Interviewer: What is the target, and where does the binder sit?

Designer: It is a putative quinol monooxygenase from an unclassified Vibrio. Our nanobody covers a helical surface and the strand beside it. All structures and binding outcomes here are computed, with no experiment behind them.

Interviewer: The target sequence is: MANLTILAKIEAKPGQSEFVKQEVLKLVTPSRQDEGCIEYRLQADNNNDGLFVMFEVWQSSEMLKKHMETEHFQAFVKNTEGKIEPLVVNEMTELA

The starting nanobody, our first baseline, is: EVQLVESGGGLVQAGGSLRLSCVASGITKGRLQLAWYRQPPGNERDWVATIIFGSTFYADSVKGRFTVSRDNAKNTLYLQMNSLEPEDTATYYCWDNDNKIWGQGTLVTVSS

Co-folded model of the target and the binder:
Amino acid sequence: MANLTILAKIEAKPGQSEFVKQEVLKLVTPSRQDEGCIEYRLQADNNNDGLFVMFEVWQSSEMLKKHMETEHFQAFVKNTEGKIEPLVVNEMTELA
Amino acid sequence: EVQLVESGGGLVQAGGSLRLSCVASGITKGRLQLAWYRQPPGNERDWVATIIFGSTFYADSVKGRFTVSRDNAKNTLYLQMNSLEPEDTATYYCWDNDNKIWGQGTLVTVSS
């Protein structure tokens, strides 16, 4: 099966940018160790300090599902509850 | 254009149950991330539950009491709400992340 490319947009609510930044940063190292993780790279928007994008590549949608069931991902969801806008997750096709 | 229509709200006594439905229509693919939100009277819209890539997530206040599910053949998202409390009183909205749209909402009132 082809690899799965994901762009996940995390946007902090007003006043929550630093808190959300630290929570997303905590995801990076453990997520890179999750089975099937090929890429997991955090980006910060230069003009909006509350806007973050995670660039992800997974071996399959099954591996992505397992990642989302891990304790570190579950902790991220719990800790950011009420502090982010609705999470936006886009499945992408690599064109080049 | 995707449209979302919620139903199943109403008046229920504390300890009771309701099942909400959100029927999606329109031409779209990859309904990968769907969610329930609620807006208590006089308050902001709060996240309730999400289903994404087949995985489910819940706000702490509803864990163990609410269950989100979907029926792809019917293009319907469900929220089974058990052990309802007066604090669950709100207008419940469904959210389709793939199409960036909200439904119109369905009112749930839980009496003591």

Numbering is sequential along each chain, not an antibody scheme. We begin with A59L in the binder's CDR2, where alanine grazes target E81. Which way does affinity move?

Designer: Downward, in the prediction. No reliable pose emerges, perhaps because leucine needs more room than this spot offers.

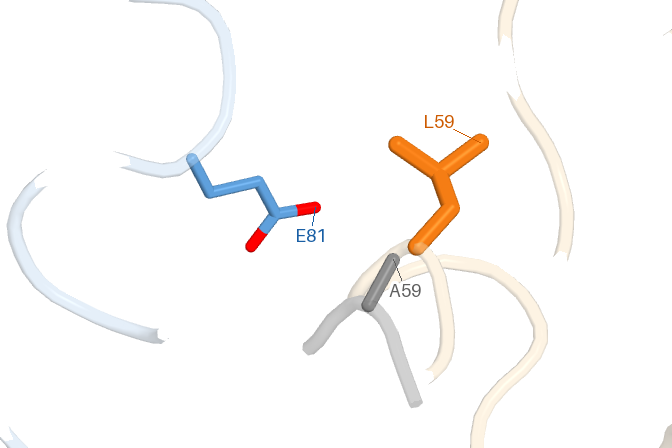
A59L beside target E81, with the old side chain gray, the new one orange and target residues blue. In every panel, a dashed line is a polar contact in that particular model; the text follows the consensus of the predictions, so the two can differ.

Interviewer: Next come S55D and K100R. Binder S55 contacts target M68 and hydrogen-bonds to E69, while K100 in CDR3 rests on target V88. I claim this variant binds better. Agree?

Designer: Disagree; predicted binding is far worse, with no dependable pose. Aspartate might repel target E69, but either edit could be responsible.

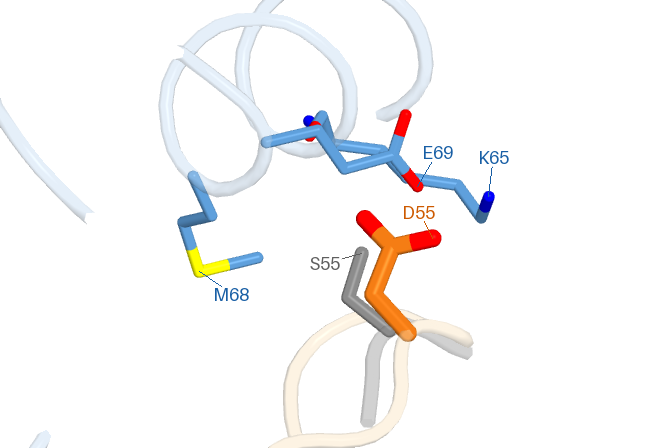
S55D laid onto the earlier pose, near target K65, M68 and E69.

Interviewer: Now Q33N, G54Y and A59Y. In CDR1, Q33 hydrogen-bonds to the backbone of target L87; G54 and A59 brush target K65 and E81. Keep, cut or indifferent?

Designer: Cut; modelled binding worsens sharply and the placement is uncertain. Asparagine may fall short of that backbone, or the tyrosines may crowd the interface.

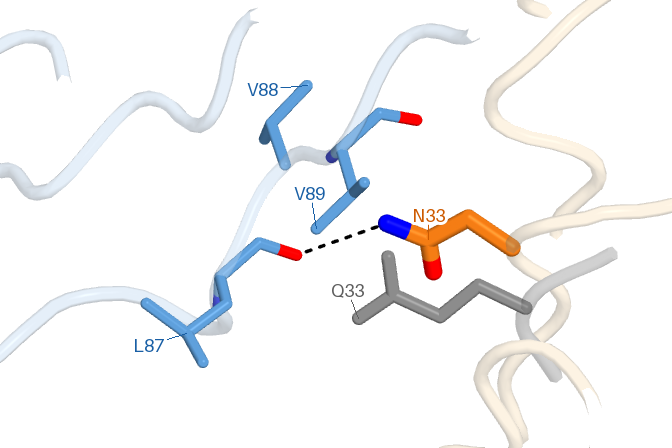
Q33N beside target L87, V88 and V89.

Interviewer: Take I52M, F53S and F57M, all in CDR2. I52 contacts target M68 and V89, F53 contacts I6, L64 and M68, and F57 contacts M68, F73, Q74 and V77. Is this variant preferred?

Designer: No; neither is predicted to bind better, so the baseline stays. M52 adds contact with target E91 and S53 hydrogen-bonds to it, while M57 retains only M68. The gains may offset the lost aromatic packing.

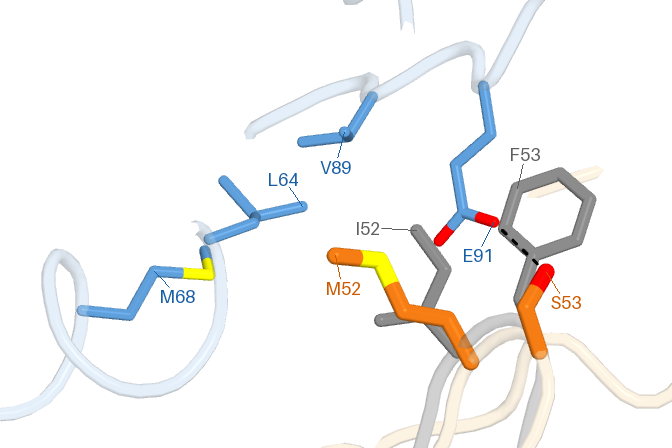
F53S and I52M near target L64, M68, V89 and E91, with the old binder laid onto the new pose.

Interviewer: Do I52V and F57M, changing two of those same hydrophobic contacts, enhance binding?

Designer: No, it is essentially unaltered in the model, and we keep the baseline. V52 holds target M68 but loses V89, and M57 holds F73 and V77. This pair seems to tolerate thinner packing.

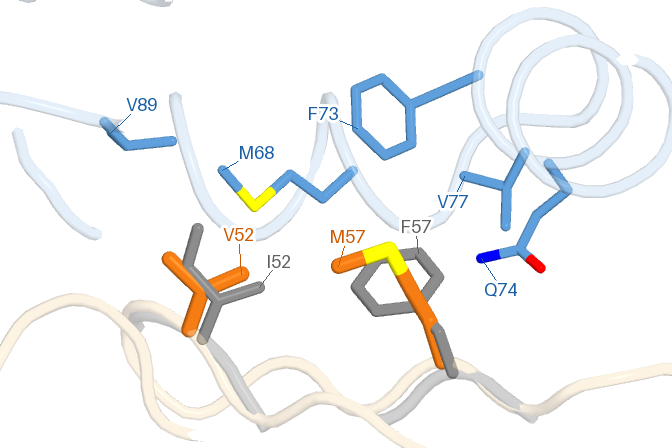
F57M and I52V among target M68, F73, Q74, V77 and V89.

Interviewer: And I52V alone, trimming the side chain against target M68 and V89? Where does affinity go?

Designer: Steeply downward, by prediction, with no credible pose. Lost reach is an incomplete explanation, since valine is tolerated alongside F57M. The two positions may depend on each other.

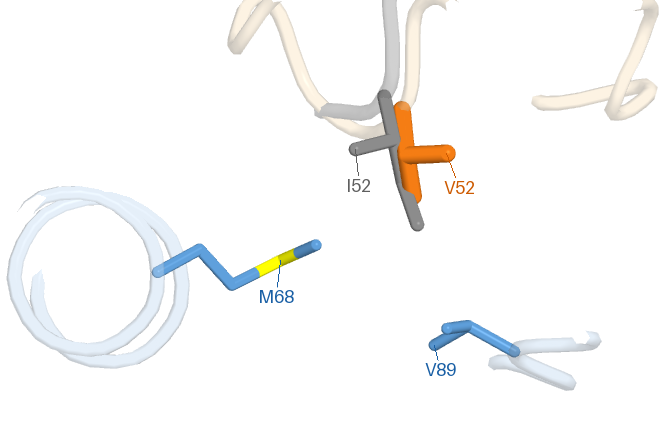
I52V beside target M68 and V89.

Interviewer: Next are L32T and S55E. L32 in CDR1 leans on target E91, and S55 meets M68 and E69. Say I claim better binding.

Designer: I agree, it is predicted to bind better, and becomes the baseline. The pose shifts: T32 hydrogen-bonds to target E91, and E55 to Q74 while still touching M68. The new polar pairings may help, although binder D60 loses its salt bridge to target K78.

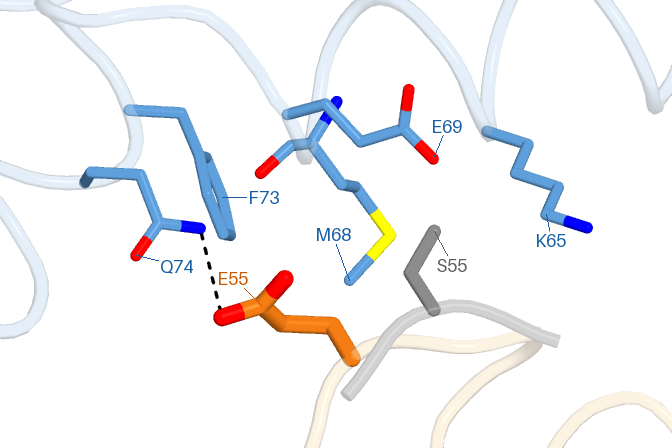
S55E among target K65, M68, E69, F73 and Q74.

Interviewer: In CDR3, N97 hydrogen-bonds to target N90, and D98 lies near the similarly charged E91. Your call on N97Q with D98Q?

Designer: Keep; computed binding improves, so both carry forward. Q97 settles against target V88, and Q98 hydrogen-bonds to N90 and the V89 backbone, though binder T32 loses its bond to E91. Swapping a repelling charge for a neutral amide plausibly contributes.

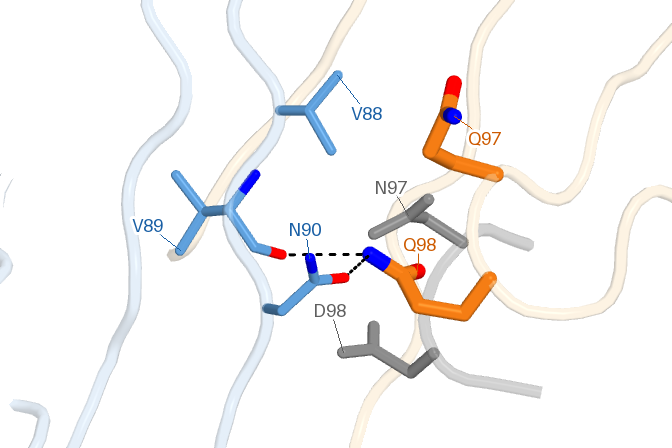
N97Q and D98Q along target V88, V89 and N90.

Interviewer: Now F53L and T56K. F53 currently touches target L4, S61 and L64, while T56 has no lasting contact. Would you prefer this variant?

Designer: No, the baseline is predicted to bind far better. The variant finds no convincing pose, and this step cannot separate the smaller side chain from the added charge.

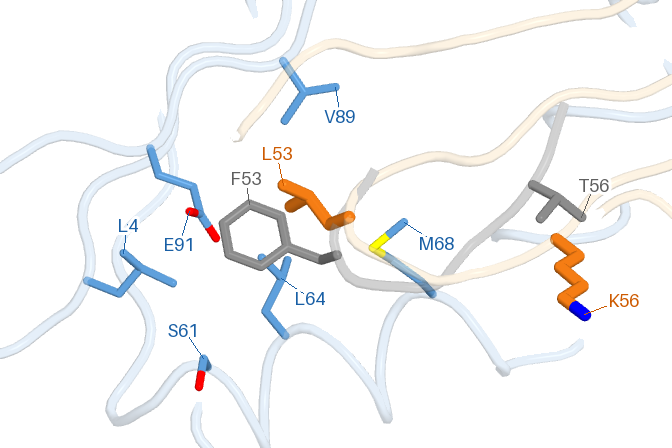
F53L and T56K, with target L4, S61, L64, M68, V89 and E91.

Interviewer: Consider T32L, I52W and E55V. T32 has no steady partner, I52 touches target L87 and V89, and E55 touches M68 near the negative E69. Is binding enhanced?

Designer: Yes, enhanced in the prediction, and this is the new baseline. In a shifted pose, W52 spans target I6, M68 and V89 and hydrogen-bonds to E91. V55 lies against K65, M68 and E69, while L32 makes no regular contact. Tryptophan offers a broad surface plus an NH donor, and valine removes a like charge; both may help.

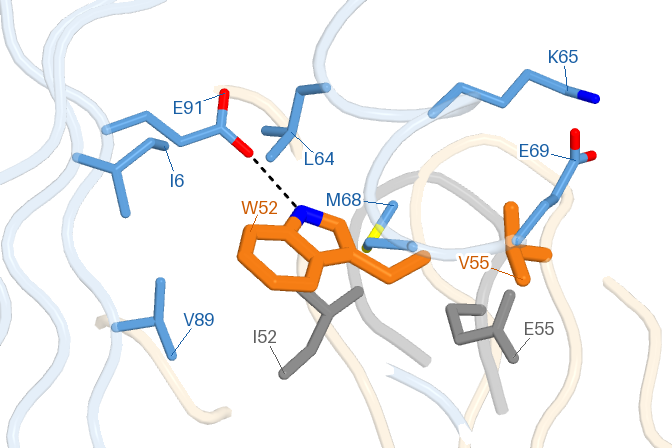
E55V and I52W among target I6, L64, K65, M68, E69, V89 and E91.

Interviewer: Then F57Y, A59V and Q98M. F57 covers target M68, F73, Q74 and V77, A59 skims E81, and Q98 now only grazes V89, N90 and E91. Which direction for affinity?

Designer: Far downward, as modelled, without a trustworthy pose. Enlarging A59 is again a suspect, though a hydroxyl at 57 or the lost amide at 98 could also matter.

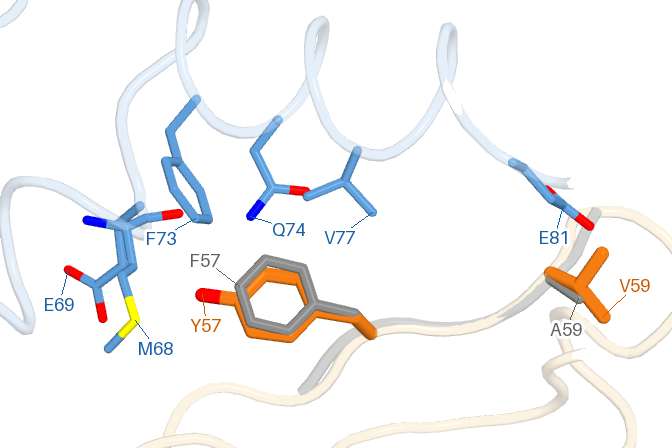
F57Y and A59V laid onto the earlier pose, near target M68, E69, F73, Q74, V77 and E81.

Interviewer: Q98W alone changes that light contact with target V89, N90 and E91. My claim is that it binds better.

Designer: Disagree; it is expected to bind much worse. W98 hardly reaches the strand, binder W52 loses target I6 and its bond to E91, and binder W95 loses its bond to the L87 backbone. The bulky ring seems to unsettle other contacts while adding little.

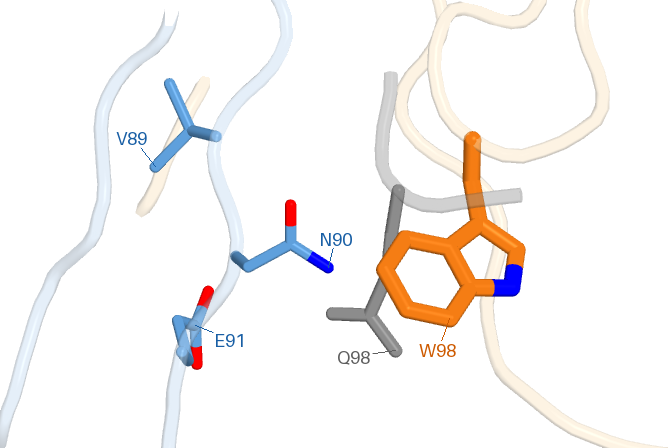
Q98W beside target V89, N90 and E91.

Interviewer: What about F53R, A59N and Q98Y? F53 now contacts target S61, L64, M68 and E91, and the other two keep their glancing contacts. Keep or cut?

Designer: Cut; predicted binding falls heavily and no clear pose remains. Arginine brings charge to a largely hydrophobic patch, but the other edits add bulk where it has already fared poorly.

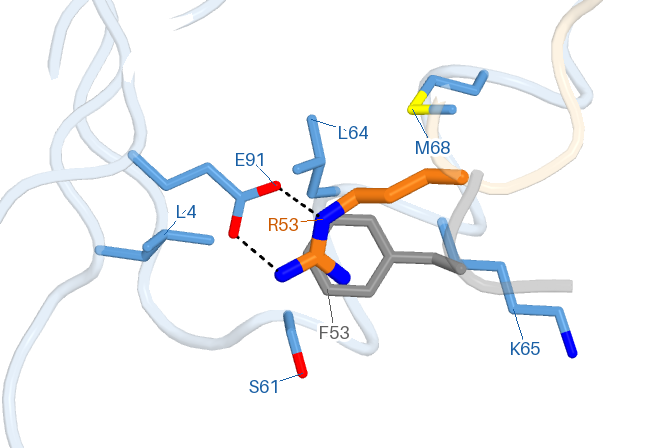
F53R among target L4, S61, L64, K65, M68 and E91.

Interviewer: Now F53L by itself, replacing the ring against target S61, L64, M68 and E91. Is it preferred over the baseline?

Designer: Yes, it binds better in the model and carries forward. L53 fits along target S61, L64, K65 and M68. Binder W52 trades I6 for L64, and Q98 gains contact with N90 and a bond to the E91 backbone. Leucine may sit more comfortably beside the large W52. Its earlier failure came with T56K and different neighbours, so either could explain the contrast.

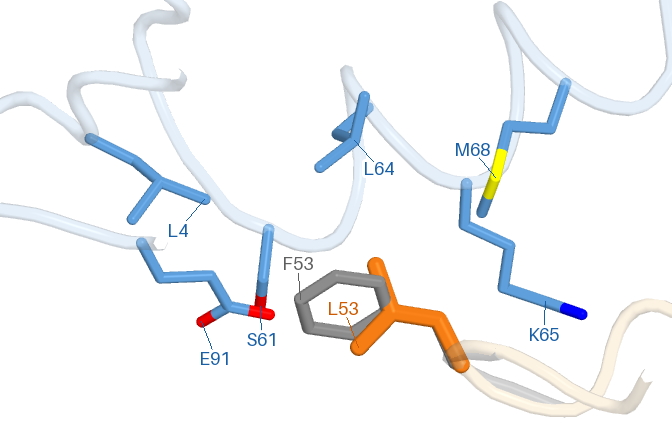
F53L among target L4, S61, L64, K65, M68 and E91.

Interviewer: Next, W52Y and A59G. W52 touches target L64, M68 and V89 and hydrogen-bonds to E91; A59 still brushes E81. Do they enhance binding?

Designer: No, it is greatly diminished in the prediction. Y52 retains those partners and the bond, so its contacts don't explain the drop. G59 loses touch with the target, and in the framework, Y37 leaves target P86 and E44 loses its salt bridge to K13. Glycine may loosen the binder there.

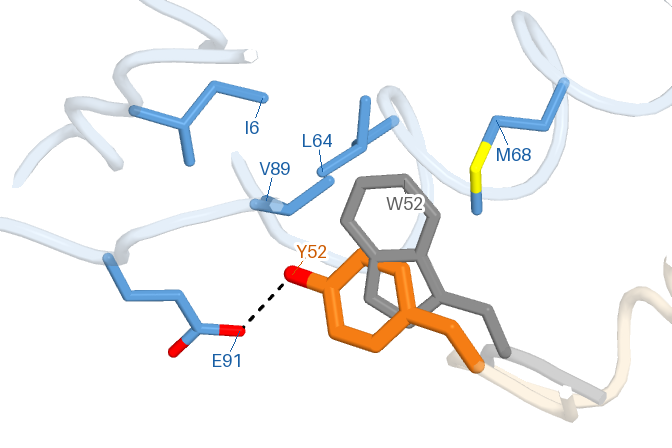
W52Y among target I6, L64, M68, V89 and E91.

Interviewer: Take V55P, F57N and Y58F. V55 rests on target M68 and E69, F57 on F73, Q74 and V77, and Y58 just reaches E81. How does affinity move?

Designer: Sharply downward, by computation, with no settled pose. Proline could distort CDR2, and asparagine is a poor match for the hydrophobic F73 and V77, but no edit is isolated.

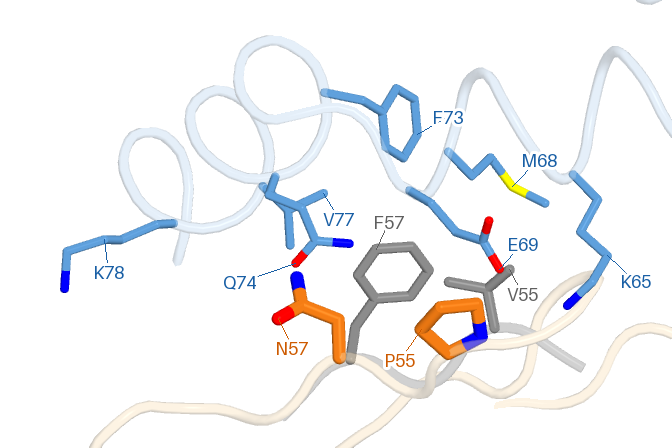
F57N and V55P laid onto the earlier pose, near target K65, M68, E69, F73, Q74, V77 and K78.

Interviewer: Now L53M and V55T. L53 lines target S61, L64, K65 and M68, and V55 meets M68 and E69. I claim better binding. Agree?

Designer: Disagree; it is predicted to be far worse. M53 keeps the same partners and adds a backbone bond to target K65, while T55 loses E69. Such modest contact changes don't account for so large a decline.

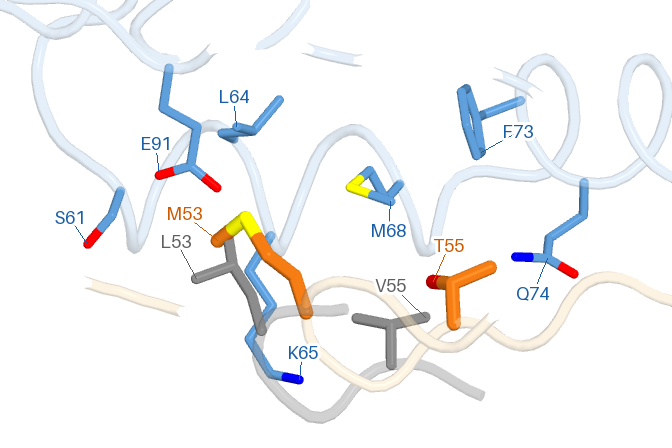
L53M and V55T among target S61, L64, K65, M68, F73, Q74 and E91.

Interviewer: Your call on W52F with F57W? W52 has target L64, M68, V89 and its E91 bond, and F57 has F73, Q74 and V77.

Designer: Cut; modelled binding worsens greatly. F52 keeps the hydrophobic contacts but cannot donate to E91. W57 trades Q74 for M68 and L87, while binder W47 leaves target V77 and the salt bridge to K13 goes. The missing donor and a crowding ring are both plausible causes.

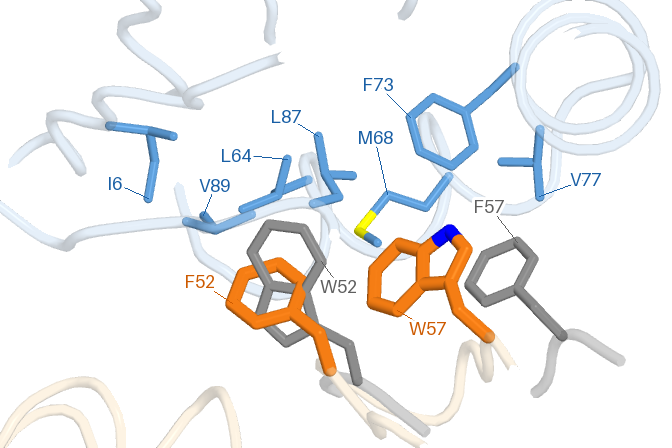
W52F and F57W among target I6, L64, M68, F73, V77, L87 and V89.

Interviewer: Then L53E and G54N. L53 lies along target S61, L64, K65 and M68, and G54 skims K65. Would this variant be preferred?

Designer: No, the prediction strongly favors the baseline. The pose shifts, E53 keeps only target M68, and N54 hydrogen-bonds to E69. That bond probably cannot repay the lost packing and the lost salt bridge to K13.

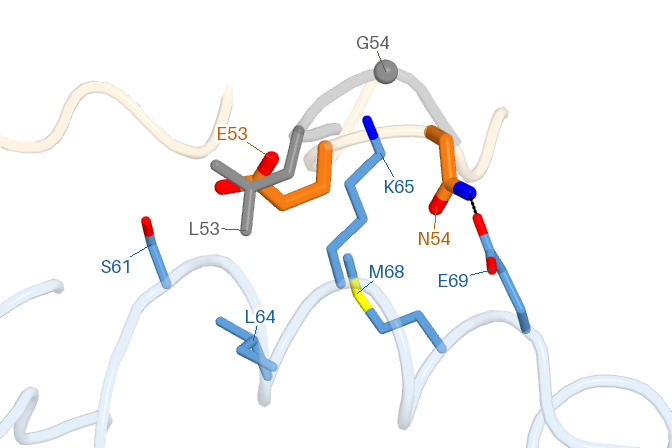
L53E and G54N among target S61, L64, K65, M68 and E69.

Interviewer: Which design is best overall?

Designer: The baseline from the lone F53L step, with a confidently modelled interface and far better predicted binding than the start. It carries I52W, F53L, S55V, N97Q and D98Q, with position 32 back to leucine.

Its sequence is: EVQLVESGGGLVQAGGSLRLSCVASGITKGRLQLAWYRQPPGNERDWVATIWLGVTFYADSVKGRFTVSRDNAKNTLYLQMNSLEPEDTATYYCWDQQNKIWGQGTLVTVSS

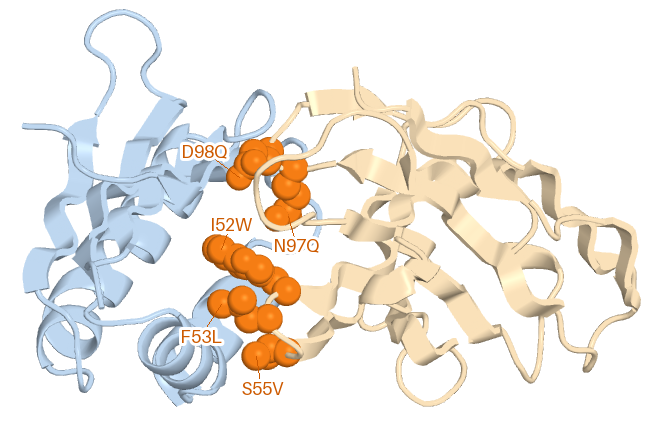
The final complex, target pale blue and binder pale orange, with side chains that differ from the start as orange spheres.

Interviewer: So what does this target want from a binder?

Designer: The predictions favor a hydrophobic CDR2 spread around target M68. That means tryptophan at 52, covering L64, M68 and V89 while donating a hydrogen bond to E91, leucine at 53 and valine at 55 along the helix, and phenylalanine at 57 over F73 and V77.

Along the target's strand they favor neutral glutamines at 97 and 98, bonding to its backbone, with binder R31 and Q33 engaging E91. Around that, binder Y37, W95 and W102 enclose target P86, W47 covers V77, and E44 and D60 pair with target K13 and K78.

They disfavor leucine at 59 and tryptophan at 98. More tentatively, since these edits come in groups, avoid other replacements for A59, charge at 53, bulk at 54 and other aromatics at 52 or 57. Judge each edit among its neighbours, because the same side chain can fare very differently in different company.